User: My target is a DUF3846 domain-containing protein from Streptomyces: MPPITIASSDDHRFALIIQPTGAFRLLAWLPVSTPHHALCCDTARPVDLTTTLTLWIDQDAAAYGEKPNRAAHGLIQLYRPAPLPYVGNVVLTGTPDSDGTAAGLSRPQALALIDLYLDTATVGLMPRPRS

My starting binder is a nanobody: QWQLVESGGGLVQAGGSLRLSCTASGRTDSIGSAGWYRQTAGNEREWVAYIFPEDFTIYADSVKGRFTISRDNAKNTVYLQMNSLKPEDTAVYYCAALLDAGVFDANADNIDSWGQGTPVTVSS

Structure prediction before any mutation:
Amino acid sequence: MPPITIASSDDHRFALIIQPTGAFRLLAWLPVSTPHHALCCDTARPVDLTTTLTLWIDQDAAAYGEKPNRAAHGLIQLYRPAPLPYVGNVVLTGTPDSDGTAAGLSRPQALALIDLYLDTATVGLMPRPRS
Amino acid sequence: QWQLVESGGGLVQAGGSLRLSCTASGRTDSIGSAGWYRQTAGNEREWVAYIFPEDFTIYADSVKGRFTISRDNAKNTVYLQMNSLKPEDTAVYYCAALLDAGVFDANADNIDSWGQGTPVTVSS
Repeated sequence: MPPITIASSDDHRFALIIQPTGAFRLLAWLPVSTPHHALCCDTARPVDLTTTLTLWIDQDAAAYGEKPNRAAHGLIQLYRPAPLPYVGNVVLTGTPDSDGTAAGLSRPQALALIDLYLDTATVGLMPRPRS
Repeated sequence: QWQLVESGGGLVQAGGSLRLSCTASGRTDSIGSAGWYRQTAGNEREWVAYIFPEDFTIYADSVKGRFTISRDNAKNTVYLQMNSLKPEDTAVYYCAALLDAGVFDANADNIDSWGQGTPVTVSS
């Protein structure tokens, strides 16, 4: 369920959610938005990728039998090498403030992430001709 | 649930241009996001172009620089401007206007509903 819509002139109005299938969505990131609502989970765990970029995962996704997110793995590896993909949907936001509130991504950050994702995705479900 | 009608296809010489339209009806809200897909005989449908809310656009590598997706929300219409057409662009073109705006999926197998499409033939 989307939160109450609040008009914003802030550049940091986006989040990116990537599903294990390779589908992804730009989320409107409003002051009331939270990673656990975006992931539809009880507890979202942050993983800092840079000083301005944080990945959020459902800490219980593996216990519920969710699939490894191989689609997002290539993108995440550019920032933080890991031997195995995270499980389930993943959400990318700005880095949380001191209260733990996830900031949104700016428009340039969101576009750059989409472009990187499309270049690094190894999903067999995405027909991309090689250049 | 949107009802989608594609139009604007036809026969064109290589190097030519066509503009495809996809008009959506059956709802009162505007299209927030939409995509174009294409299918050649004997092959699966492939993604071509997609437009997000806030006018982010993405393209398959095979069409980047030649095709432009756009929309007119007042008319609930999405366009695909196709320039510098090649015989390899010959296909039936389909649009998908996503009901849960903003979800991009390159895999056409995950899309449940398709219209009749609009055929494009590029002759050499």

What is the site like?

Reply: It combines strands carrying target Phe14 and Gly22 to Leu27, a helix face running from Arg107 to Asp119, and nearby loops. Numbering is sequential along each chain, with no antibody scheme. All structures and effects on binding here are computed predictions, not laboratory measurements.

User: Call the best design so far the parent. In the first trial, do the swaps D55Y and F56M make the binder less effective?

Reply: Yes, it is predicted to be less effective. In CDR2, Phe56 nestles against target Phe14, Leu26, Arg107, Ala110, Leu111 and Ile114, whereas methionine misses Ala110 and Ile114. Binder residue 55 grazes target Arg107 either way. The pose shifts, and binder Ala101 loses its backbone hydrogen bond to target Arg25. This trial cannot separate the swaps' effects.

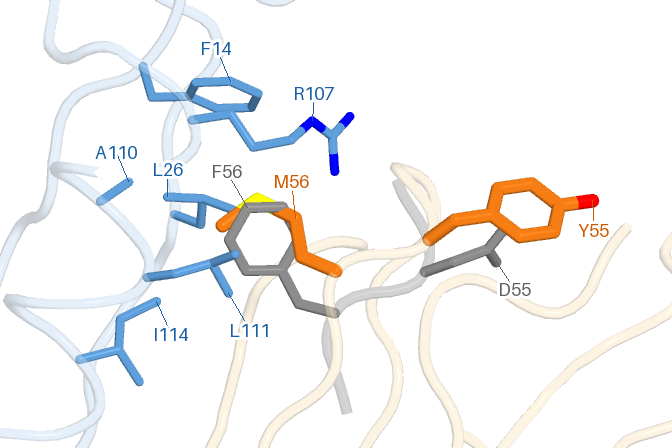
D55Y and F56M near target Phe14, Leu26, Arg107, Ala110, Leu111 and Ile114, with old side chains gray, new ones orange and target residues blue. In every panel, a dashed line is a polar contact in that particular model; the description keeps to bonds found in a majority of the models.

User: Does the nanobody bind better with E54G?

Reply: No, predicted binding is worse. Glu54 in CDR2 forms a salt bridge with target Arg13 and a backbone hydrogen bond to target Arg107. With glycine, no reliable pose emerges, perhaps because the charge is gone and the loop is floppier.

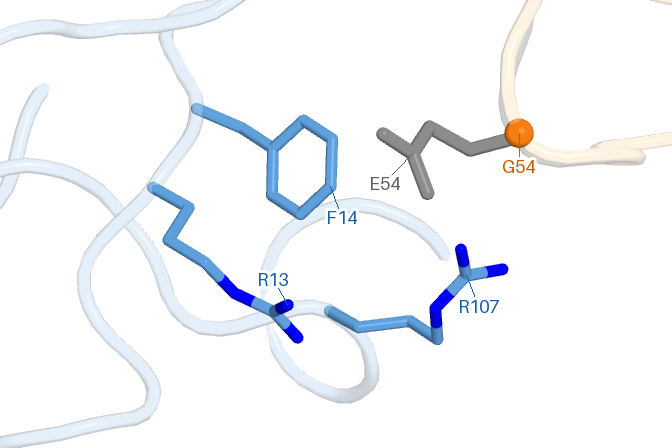
E54G with target Arg13, Phe14 and Arg107.

User: Does F52W leave binding intact?

Reply: No, it is predicted to impair binding severely. Phe52 in CDR2 rests on target Phe24 and Leu26, and the tryptophan variant cannot be placed with confidence. The larger ring may not fit against this strand.

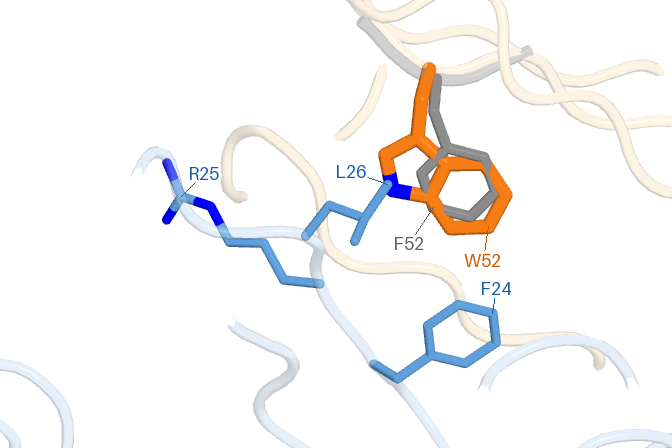
F52W laid onto the parent's pose, with target Phe24, Arg25 and Leu26.

User: Does F104K render the binder less effective?

Reply: Yes, far less effective in the prediction. Phe104 in CDR3 meets target Phe24 through both packing and a hydrogen bond between backbones. Lysine leaves the pose uncertain, plausibly because a flexible, charged chain is a poor substitute for a flat, nonpolar ring.

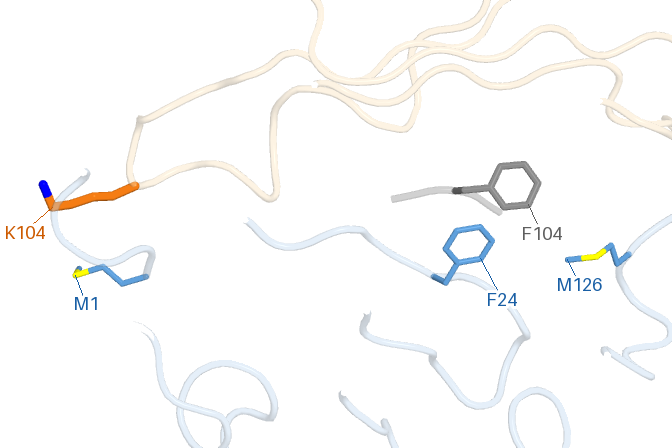
F104K laid onto the parent's pose, with target Met1, Phe24 and Met126.

User: Is binding better with T57P?

Reply: Yes, predicted binding is better, and this variant becomes the parent. Thr57 in CDR2 has no lasting target contact, and proline only brushes target Leu111. The pose shifts, however, and binder Asp55 gains a backbone hydrogen bond to target Arg107. Proline restricts the backbone, so it may hold the loop in a suitable shape.

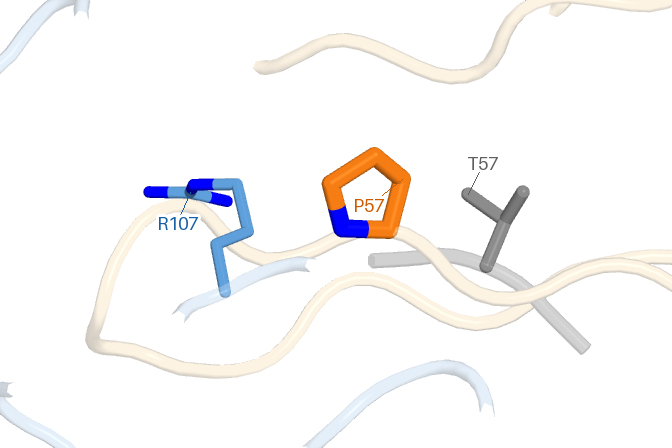
T57P with target Arg107.

User: Does E54R leave binding intact?

Reply: No, modelled binding suffers greatly. In this parent, Glu54 lies against target Phe14, while arginine gives no dependable pose. As glycine also fares poorly, an acidic side chain may suit this spot near the target's arginines, where a positive one could be repelled.

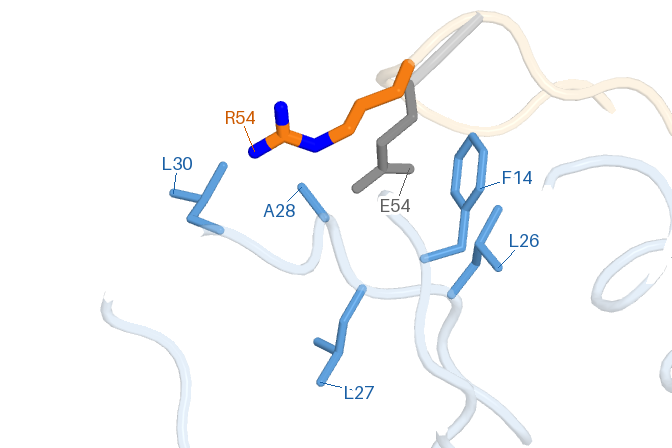
E54R laid onto the parent's pose, with target Phe14, Leu26, Leu27, Ala28 and Leu30.

User: Does F104Q make the binder less effective?

Reply: Yes, it is expected to be far less effective. The parent's ring and backbone both engage target Phe24, but the glutamine variant has no clear placement. Glutamine is neutral, so lysine's charge is probably not the whole problem at this position.

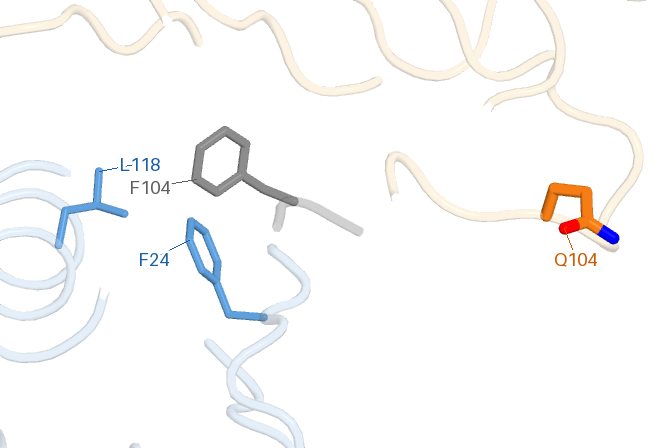
F104Q laid onto the parent's pose, with target Phe24 and Leu118.

User: Does the nanobody bind better with F56Y?

Reply: No, computed binding is far worse. Binder Phe56 occupies a largely nonpolar pocket between the target's strands and helix, and tyrosine yields no trustworthy pose. Its added hydroxyl may lack room or a hydrogen-bond partner there.

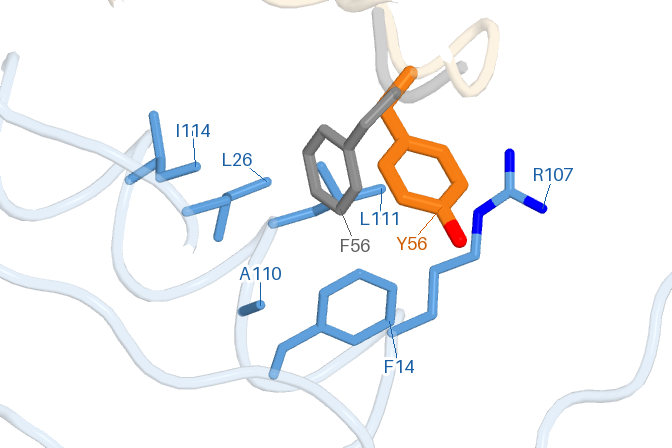
F56Y with target Phe14, Leu26, Arg107, Ala110, Leu111 and Ile114.

User: Does binding stay intact with G102Y?

Reply: No, predicted binding drops sharply. Gly102 in CDR3 skims target Phe24, Arg25 and Leu26, and with tyrosine the pose is unresolved. A bulky ring could keep the loop from lying alongside that strand.

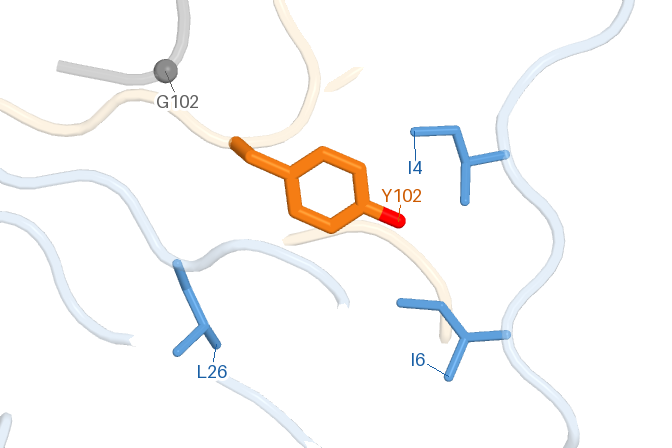
G102Y with target Ile4, Ile6 and Leu26.

User: Does D55N render the binder less effective?

Reply: No, it is predicted to be more effective, so D55N joins T57P in the parent. Aspartate and asparagine make the same backbone hydrogen bond to target Arg107. The swap removes a negative charge from CDR2 while keeping a similar shape, but the contacts do not explain the gain.

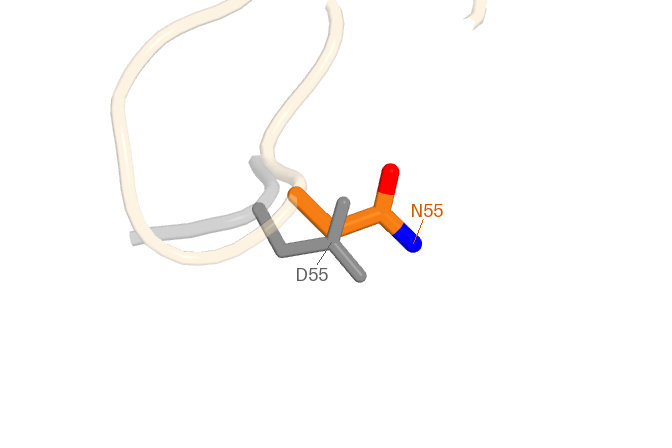
D55N, with no target residue near enough to be drawn.

User: Is binding better with F56M and F104M together?

Reply: No, it is predicted to be far worse. Flexible chains replace both the ring in the target's pocket and the ring on target Phe24, and no convincing pose remains. Lost aromatic packing is a likely cause, though this trial cannot apportion the blame.

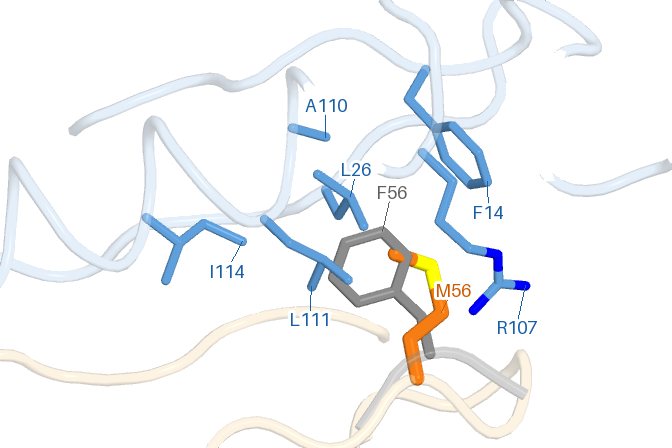
F56M with target Phe14, Leu26, Arg107, Ala110, Leu111 and Ile114.

User: Does D105K leave binding intact?

Reply: No, it impairs modelled binding. Asp105 in CDR3 sits against target Ala23. Lysine touches target Gly22 and Ala23 and hydrogen-bonds to the backbone of Thr21, but binder Gly102 loses the backbone hydrogen bond it makes with target Leu26 in this parent. That loss may outweigh the new contacts.

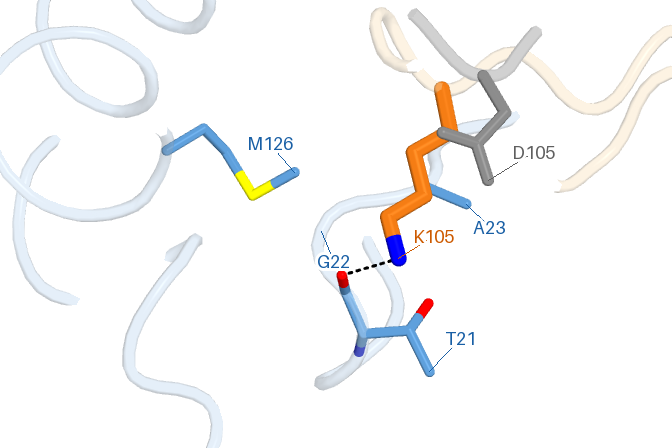
D105K with target Thr21, Gly22, Ala23 and Met126.

User: Does F104L make the binder less effective?

Reply: Yes, far less effective by prediction. Where phenylalanine pairs with target Phe24, leucine gives no reliable pose. Being hydrophobic seems insufficient here, and together with lysine and glutamine, this points to a need for the ring itself.

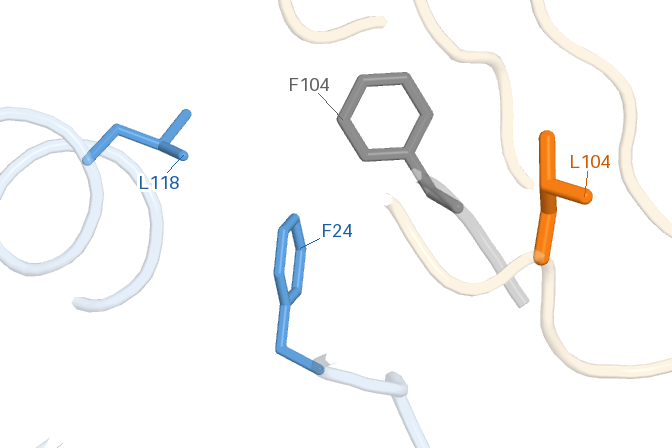
F104L with target Phe24 and Leu118.

User: Does the nanobody bind better with G102D and D105P?

Reply: Yes, predicted binding is better, and both swaps enter the parent. Asp102 keeps glycine's backbone hydrogen bond with target Leu26 and adds a salt bridge to target Arg25. Pro105 touches target Ala23 more lightly than aspartate does, while the pose shifts and binder Ala106 settles onto target Gly22 and Ala23. The new charge pair, a stiffer CDR3 or both could be responsible, since neither swap is tried alone.

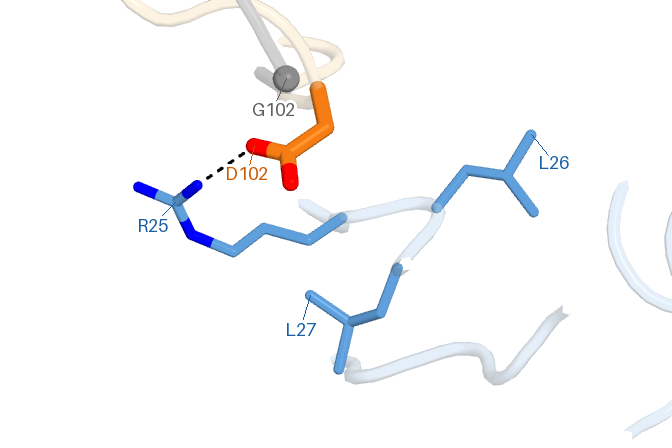
G102D with target Arg25, Leu26 and Leu27.

User: Does F56M on its own leave binding intact?

Reply: No, computed binding is far worse. Methionine again reaches target Phe14, Leu26, Arg107 and Leu111 but loses the ring's contacts with Ala110 and Ile114. Elsewhere, binder Glu44 gains a salt bridge with target Arg128, and binder Glu54 touches and hydrogen-bonds to target His12. These additions apparently cannot make up for a less completely filled pocket.

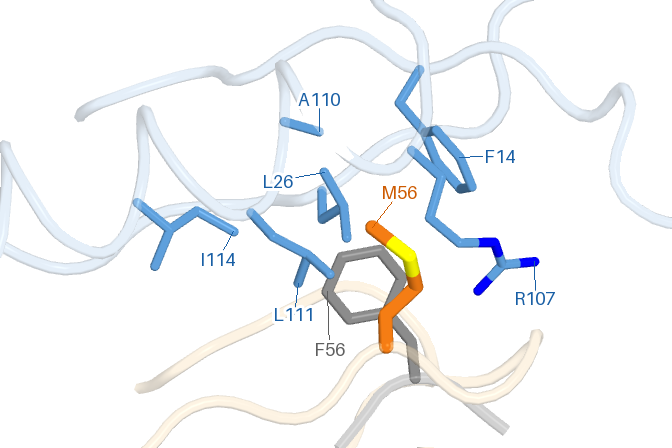
F56M with target Phe14, Leu26, Arg107, Ala110, Leu111 and Ile114.

User: Does F52K render the binder less effective?

Reply: Yes, it is expected to be far less effective. Binder Phe52 covers target Phe24 and Leu26, and lysine leaves the binder's placement in doubt. Given the tryptophan result, this patch seems to call for a nonpolar side chain of about phenylalanine's size.

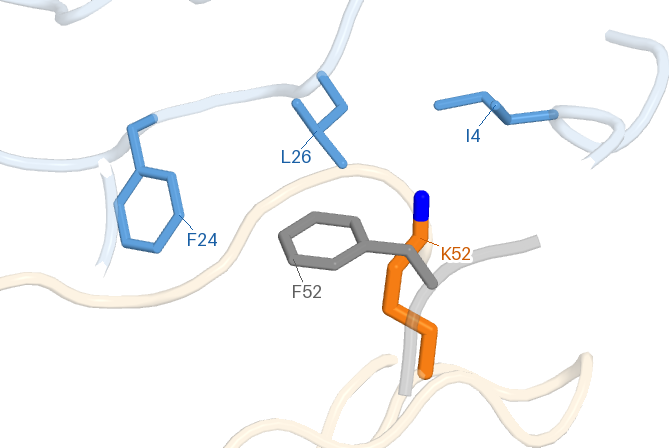
F52K laid onto the parent's pose, with target Ile4, Phe24 and Leu26.

User: Which design ranks best overall?

Reply: The one carrying D55N, T57P, G102D and D105P, which has a confidently modelled interface and is predicted to bind far better than the start: QWQLVESGGGLVQAGGSLRLSCTASGRTDSIGSAGWYRQTAGNEREWVAYIFPENFPIYADSVKGRFTISRDNAKNTVYLQMNSLKPEDTAVYYCAALLDADVFPANADNIDSWGQGTPVTVSS

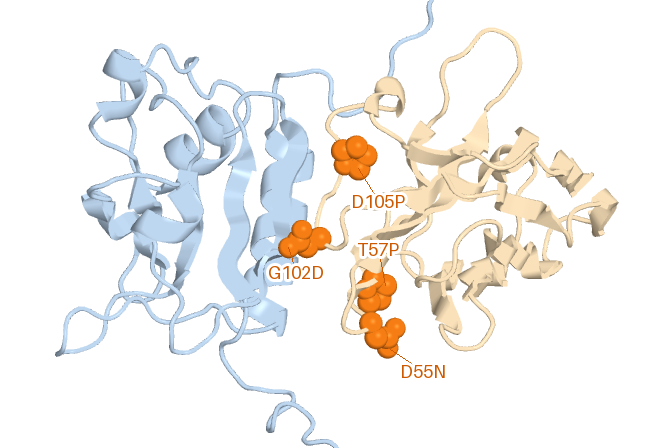
The whole final complex, with the target pale blue, the binder pale orange and side chains that differ from the start as orange spheres.

User: What does this target want from a binder?

Reply: The predictions favor a core of binder phenylalanines: Phe56 in the pocket between strands and helix, Phe52 on target Phe24 and Leu26, and Phe104 on target Phe24. In CDR3, they favor backbone pairing of residues 102 and 104 with target Leu26 and Phe24, and a small, acidic Asp102 facing target Arg25, in combination with Pro105. In CDR2, they favor glutamate at 54, neutral asparagine at 55 and proline at 57.

Other modelled contacts surround this core, though no swap tests them. Binder Trp47 and Ile58 lie on target Leu118 and Ile114, and binder Lys64 and Asp100 form salt bridges with target Asp115 and Arg25, respectively.

The predictions disfavor glycine or arginine at binder position 54, tyrosine's bulk at 102 and lysine at 105. They also disfavor every replacement tried for the core phenylalanines, even other aromatic or hydrophobic residues.